# A Minibinder Against a Basic Helix of a MarR Family Regulator

The binder covers one helix and neighboring strand residues of a DNA-binding MarR family transcriptional regulator from Streptosporangiales. This surface is rich in arginine, whose charged tip can pair with acids and whose long stem can support nonpolar side chains.

Target sequence: MEKAWLEPDEQDVWRGFLRMNAWIYDELEHDLRTRDGLSLIEYGILAHLSEAPGQRMRMRNLAETVIVSKSRLSHQIARLERDGNVRRENCEDDRRGFWAILTDKGAETLGRAAPGHATRVRSLMFDRLSREQVDQLRKIVDTLGGDHPDQGVRRGGRGGGREARGDRTTPD

Starting binder, 66 residues: GLTAEEFDERMDELFDKLDAARGDPEKMKAIKEEMYELMQEFKESGNATENDKMMIEYMEQLLPEE

Predicted complex (target, then binder):
């Protein structure tokens, strides 16, 4: 006897989640491209580099953090490098490795984009939620994510970057 | 020829398709072949910088395993 994969209310929630996620990423991607000339994944790359020690990351670690393939990351880095926002360096003793390094221009690009991006994230999501709903969403994200959300949200072709949480840099 | 902007847009679309094809090796292979052809077209376009060509070579080494 076959049983249903999802109960009707679970199916409604799942479809709503997928549709909401797709819509939010599309809105953020459009806004970033229109306002700042960045894709959402490019924004996420700059944000992660800005948070990293020395404002640099090994390409493989960055790909894991943003949750994209190494080849996709390479493509995105090439675009960012053409714009002067990132540069590469070969690892000193590892011909297969590269550092991706945030330039001063890249930090300025991120600094200009971040306020508008954060405002848009707030308007699309947090302005519409009660405090209780935000607390519940936090619990849901923690349960489903297994780890803290700093692993990134998604690696879809159009939007794999982190939410604009404003890159906390406060030391311990 | 193919501009960097056109190359980037088409590569973005192909990466999206590759992600959507995850779990289907035959579809993934076909998409990777399309990506390879596009990368060769861009390298030959006269619009690829030396850095672009180096990153394409790096991607060519990575894609077969992904």
């Amino acid at each position: 006897m076959e049983k249903a994969w999802l109960e009707p209310d679970e199916q409604d929630v799942w479809r709503g989640f997928l549709r909401m996620n797709a819509w939010i990423y599309d809105e953020l991607e459009h806004d970033l491209r229109t306002r700042d000339g960045l894709s959402l994944i490019e924004y996420g790359i700059l944000a992660h580099l800005s948070e990293a020690p020395g404002q640099r990351m090994r390409m493989r670690n960055l790909a894991e953090t943003v949750i994209v393939s190494k080849s996709r990351l390479s493509h995105q880095i090439a675009r960012l490098e053409r714009d002067g926002n990132v540069r590469r360096e070969n690892c000193e003793d590892d011909r297969r490795g590269f550092w991706a390094i945030l330039t001063d221009k890249g930090a300025e690009t991120l600094g200009r984009a971040a306020p508008g991006h954060a405002t848009r994230v707030r308007s699309l999501m947090f302005d519409r939620l009660s405090r209780e709903q935000v607390d519940q969403l936090r619990k849901i994200v923690d349960t489903l994510g297994g780890d803290h959300p700093d692993q990134g949200v998604r690696r879809g072709g159009r939007g794999g970057g982190r939410e604009a949480r404003g890159d906390r840099t406060t030391p311990d | 020829g193919l501009t960097a902007e056109e190359f980037d847009e088409r590569m973005d679309e192909l990466f999206d398709k590759l992600d959507a094809a995850r779990g289907d090796p035959e579809k993934m292979k076909a998409i990777k072949e399309e990506m390879y052809e596009l990368m060769q077209e861009f390298k030959e376009s006269g619009n690829a910088t030396e850095n672009d060509k180096m990153m394409i070579e790096y991607m060519e080494q990575l894609l077969p395993e992904e």

Binder helix 1 sets D8, D12, D16 and D19 against the target's R72, R79 and R82, while M11 and F15 rest on target H75. Binder helix 3 lays mostly nonpolar side chains along the same target helix and over R88 and F98 in the strands. The binder's terminal E66 hydrogen-bonds to target K70 and S71.

All structures and outcomes here are computed rather than measured, so real binding may differ. Each step is compared with the baseline, the best design up to that point.

## The arginine-rich face and the flanks of helix 3

The first step, D8F+N51S+L62Q, is predicted to be neutral, and the starting design remains the baseline. F8 gives up the aspartate's salt bridges to target R79 and R82 but lies against both, as well as H75 and A78. S51 gains hydrogen bonds to target E81 and R88, while Q62 loses touch with target S71. Gains and losses may cancel.

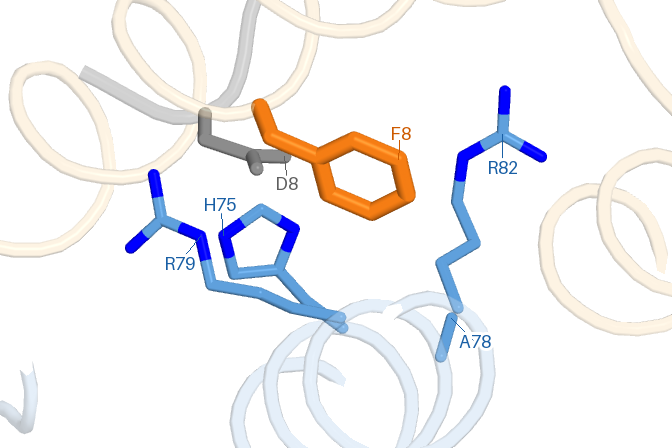
D8F beside target H75, A78, R79 and R82, with the old side chain gray, the new one orange and target residues blue. The close-ups each come from a single predicted structure, whose polar contacts are dashed; the text follows the consensus of the predictions, so the two can differ.

With D8F+K29E+M59I, the modelled interaction gets much weaker, and the mutations are dropped. Binder M59 had rested on target S71, S74 and H75, whereas K29 had no lasting contact. The variant cannot be placed reliably, so the cause is unresolved.

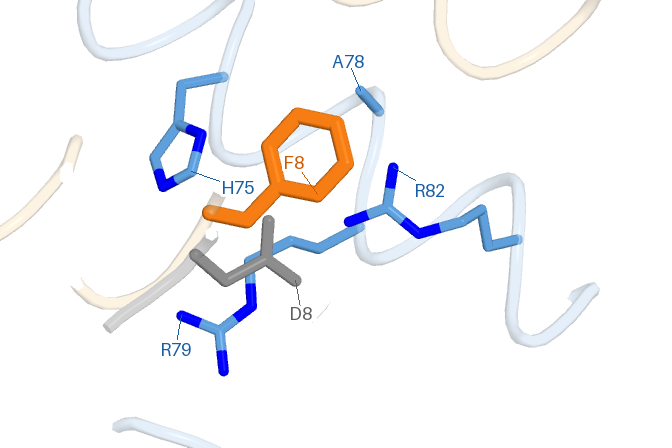
D8F, overlaid on the baseline pose, with target H75, A78, R79 and R82.

A4N+N51K+L62H is computed to be strongly unfavorable and is discarded. In the baseline, A4 touches target R82 and L62 covers target K70 and S71. A lysine at binder position 51 might be repelled by the nearby arginines, but there is no dependable pose to confirm this.

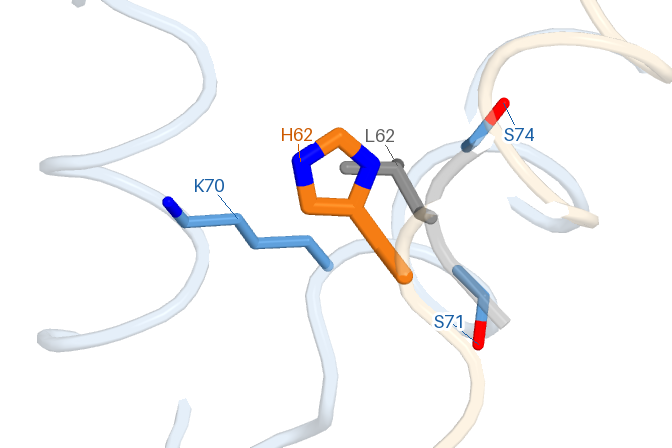
L62H beside target K70, S71 and S74.

A4S+N51H+Y58M is predicted to be deleterious, leaving the baseline unchanged. It removes the binder's aromatic ring from target S74 and F98 and alters side chains near target E81 and R82. The resulting placement is uncertain, and no single mutation can be blamed.

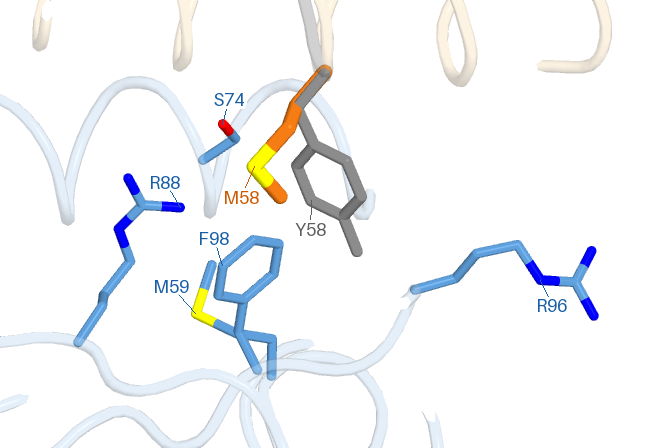
Y58M with target S74, R88, R96 and F98.

The modelled interaction weakens sharply with D19G+L62R+E66A, which is also dropped. D19 had formed a salt bridge with target R72, and E66 had held the backbone of target K70 and S71. No clear pose emerges, but removing acids and adding an arginine plausibly suits this positive surface poorly.

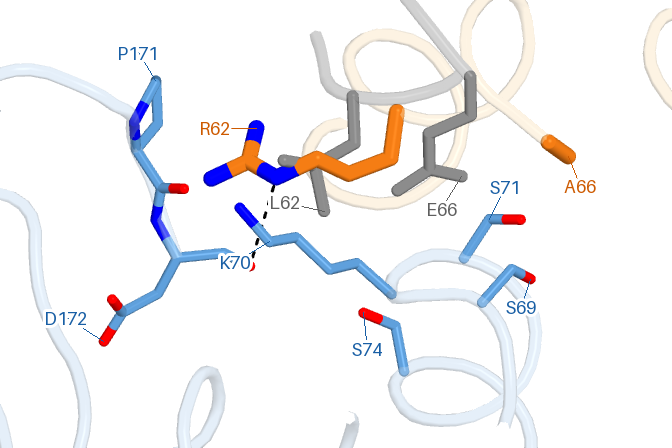
L62R and E66A near target S69, K70, S71 and S74.

## Around target A78, E81 and R88

D8F+M54Q is computed to be favorable and becomes the baseline. F8 again trades salt bridges for a broader footing on target H75, A78, R79 and R82, where the alanine and arginine stems can accommodate a ring. Q54 hydrogen-bonds to target R88, which methionine only leaned against. Either change may contribute, and the earlier steps show that F8 does not guarantee a gain.

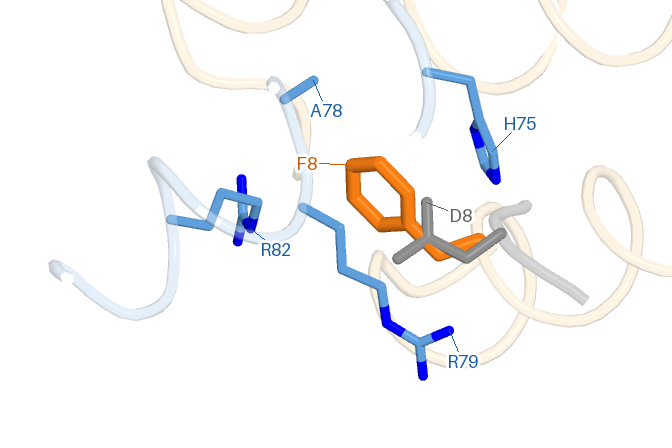
D8F among target H75, A78, R79 and R82.

N51Y+M55I+E66D is predicted to be neutral and is not carried forward. The binder sits differently: position 51 moves from target E81 to A78, R82 and the R79 backbone, while I55 keeps target S74 but exchanges I77, A78 and R88 for H75. The shorter D66 loses the glutamate's hydrogen bonds, a loss the new arrangement may offset.

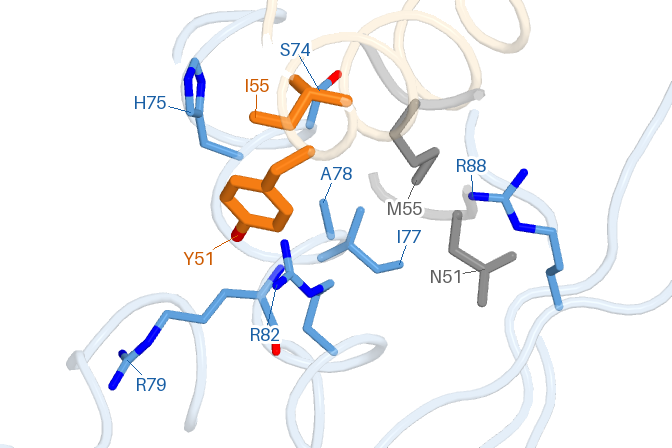
M55I and N51Y with target S74, H75, I77, A78, R79, R82 and R88.

K29E+N51S leaves the modelled interaction about as strong as before, so the baseline stands. Binder position 29 remains out of contact, and S51 hydrogen-bonds to target E81 and R88 where asparagine merely touched E81. Possibly balancing this, binder D12 loses a salt bridge to target R33, and M55 leaves target I77.

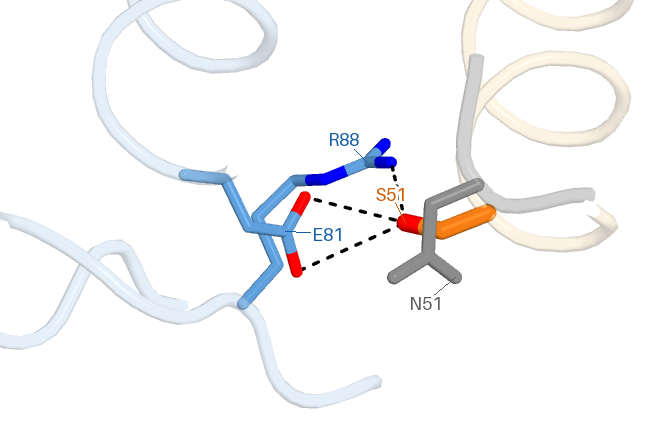
N51S beside target E81 and R88.

## Target H75, R82 and the adjoining strands

F8M+E66V is computed to be strongly unfavorable and is rejected. M8 reaches the same target residues as the ring did, but V66 cannot reproduce the glutamate's hydrogen bonds and only grazes target S69 and S71. Binder D12 also loses target R33 and Q76, and M59 loses target S71. Lost polar contacts are a plausible cause, though neither mutation is isolated.

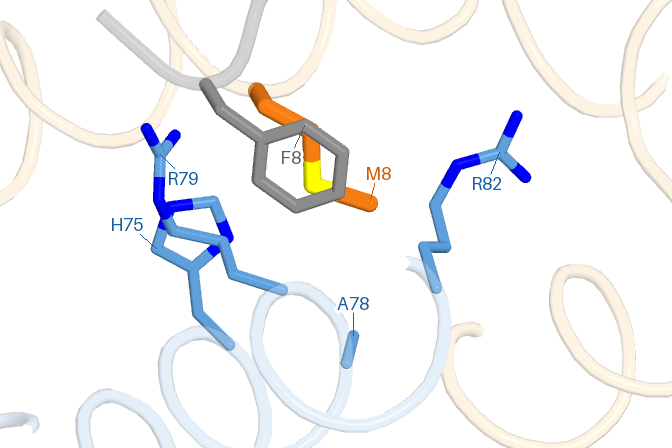
F8M against target H75, A78, R79 and R82.

With F8W+N47M+Q61L, the modelled interaction becomes far weaker, and the baseline is retained. Binder N47 had only skimmed target R82, and Q61 had no regular partner. Tryptophan may therefore be too bulky for the site F8 occupies, although the variant's position is too uncertain to tell.

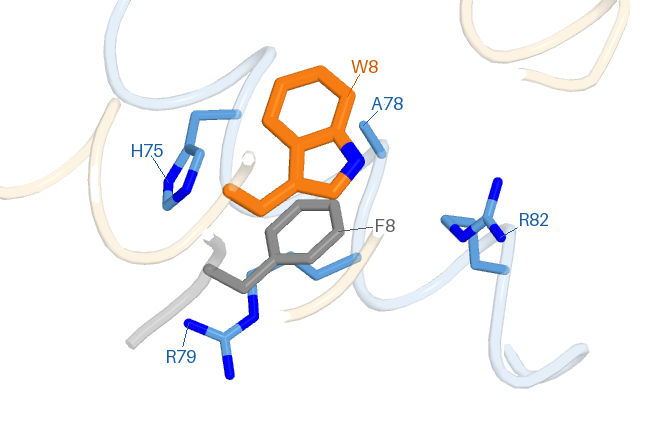
F8W with target H75, A78, R79 and R82.

L38V+N47W+Y58M is predicted to be beneficial and forms the new baseline. Binder position 58 shifts from target S74 to F98, an aromatic partner well suited to flexible methionine. V38 stays off the interface, and W47, like the asparagine, only brushes target R82. Y58M also appeared in a deleterious step, so its contact is at most a partial explanation.

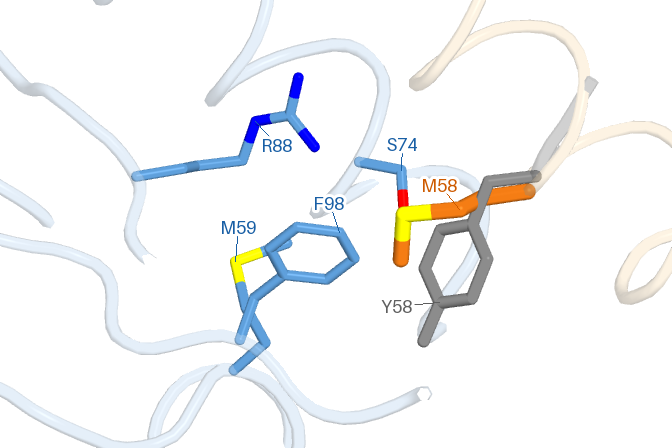
Y58M near target S74, R88 and F98.

N51S+E60T+L62Q is predicted to be strongly deleterious and is set aside. In this baseline, N51 hydrogen-bonds to target E81 and R88, L62 covers target K70 and S71, and E60 has no stable partner. The variant lacks a trustworthy pose. Since N51S and L62Q occurred together in a neutral step, E60T or the changed background may matter.

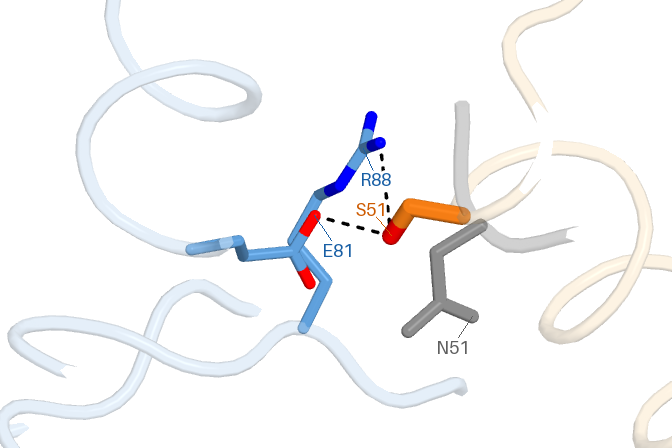
N51S with target E81 and R88.

## The target helix from K70 to H75

The modelled interaction gets much weaker with M59I+L62Q+P64A, which is not kept. Binder M59 and L62 had together covered target K70, S71 and H75, while P64 made no sustained contact. The mutations may disturb that nonpolar cover, but the new contacts cannot be resolved.

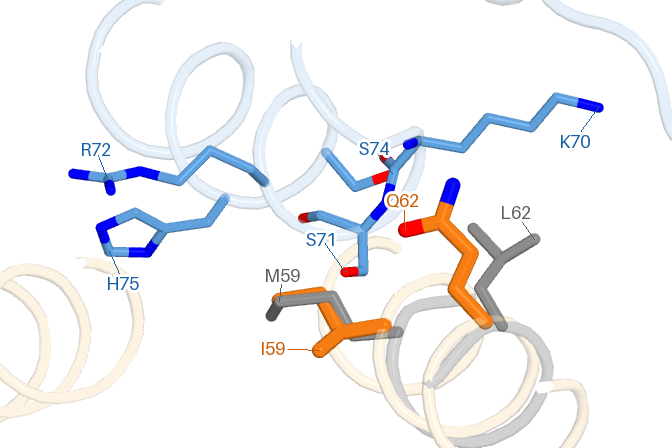
L62Q and M59I, overlaid on the baseline pose, with target K70, S71, R72, S74 and H75.

F8S+E66S is computed to be highly unfavorable and is discarded. Serine is probably too small to replace either the ring's cover of target H75, A78, R79 and R82 or the glutamate's reach to target K70 and S71. With no settled pose, the two effects cannot be assessed separately.

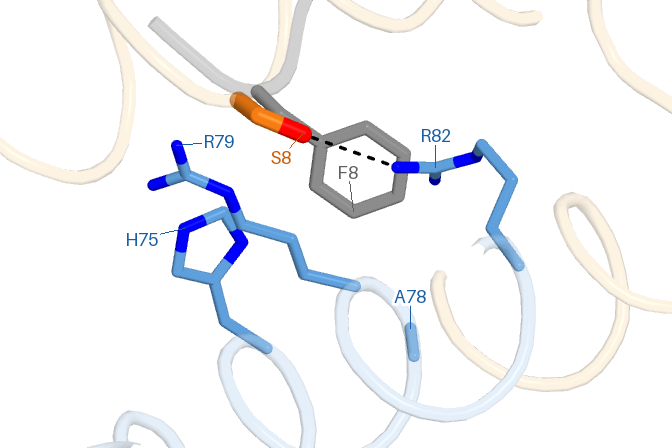
F8S beside target H75, A78, R79 and R82.

With D19E+P64A, the modelled interaction gets stronger, and both mutations enter the baseline. The longer E19 preserves the salt bridge to target R72, and A64 remains out of contact. Binder E65 gains a salt bridge to target R96, while N51 lets go of target E81. Replacing proline may allow the end of helix 3 to adjust, although D19E could also contribute.

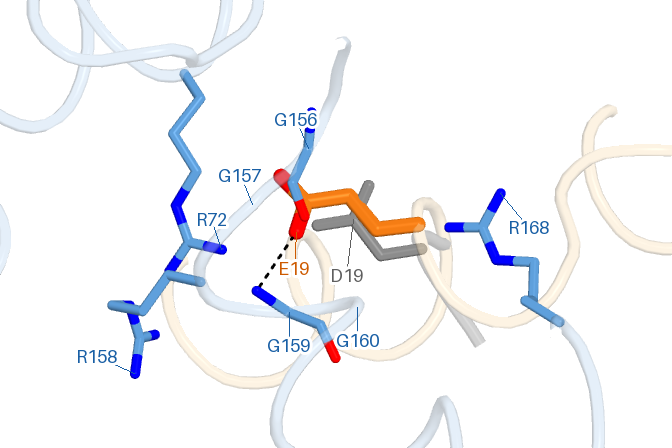
D19E with target R72, R158 and R168.

M11S+F15K is predicted to be severely deleterious, so the baseline holds. Both original side chains lay on target H75, with F15 also spanning target S71 and R72. The variant has no well-defined placement, plausibly because it removes this nonpolar cover and brings a positive charge near R72.

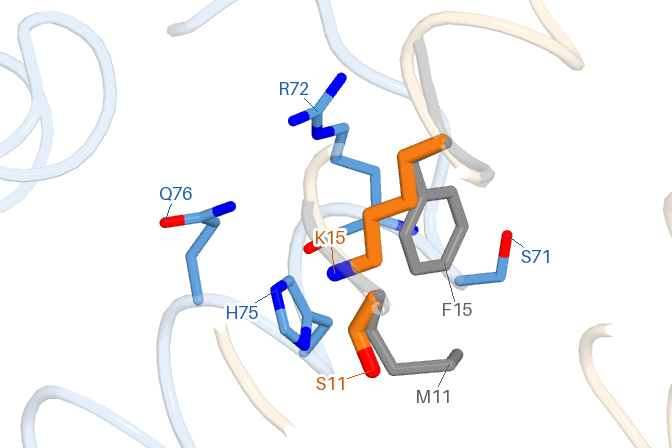
F15K and M11S, overlaid on the baseline pose, with target S71, R72, H75 and Q76.

F7Y+M59I+L62Q is computed to be favorable and is carried forward. I59 keeps the methionine's contacts with target S74 and H75, while Q62 retains target K70 and S71 and adds a hydrogen bond to S74. Binder N51 gains hydrogen bonds to target E81 and R88, though D12 loses target Q76 and E65 loses target R96. Y7 stays off the interface. The much weaker M59I+L62Q+P64A variant lacked only F7Y and D19E, a dependence on context that the contacts do not explain.

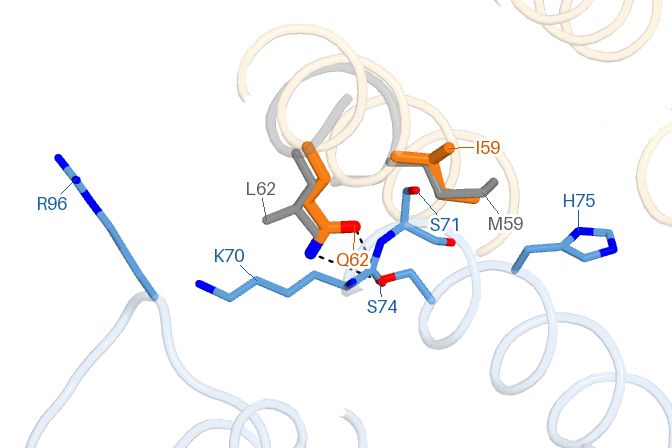
L62Q and M59I with target K70, S71, S74, H75 and R96.

## The interface as a whole

The best design combines F7Y+D8F+D19E+L38V+N47W+M54Q+Y58M+M59I+L62Q+P64A, and its modelled interaction is much stronger than that of the starting binder.

Final sequence: GLTAEEYFERMDELFDKLEAARGDPEKMKAIKEEMYEVMQEFKESGWATENDKQMIEMIEQQLAEE

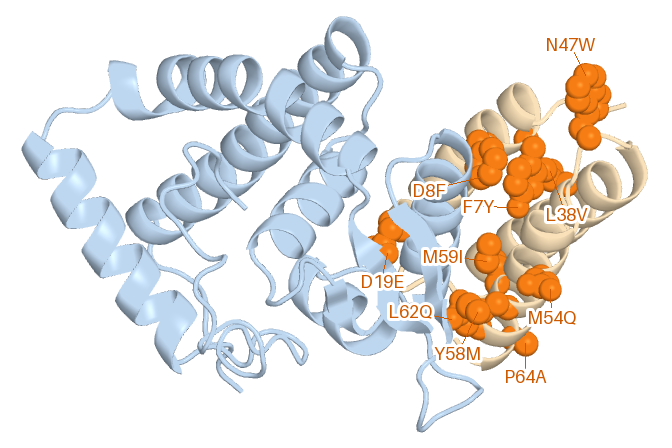
The final complex, with the target pale blue, the binder pale orange and side chains that differ from the start as orange spheres.

The predictions favor nonpolar cover over target H75 and A78, supplied by binder F8, M11, F15, M55 and I59 and extended by M58 on target F98 and L63 on target S71. Acids border this core, with binder D12, D16 and D52 pairing with target R33, R72 and R82, respectively. Hydrogen bonds link binder N51 to target E81 and R88, Q62 to target S74, and E66 to target K70 and S71. The earlier contacts of binder E19 and Q54 are not among those that define the final interface.

The predictions disfavor small polar replacements at binder positions 8 and 11, added positive charge at 15, 51 or 62, and loss of the acid at 66, although each was tested only alongside other mutations. They favor keeping phenylalanine at position 8, within a nonpolar core edged by acids and hydrogen-bonding side chains.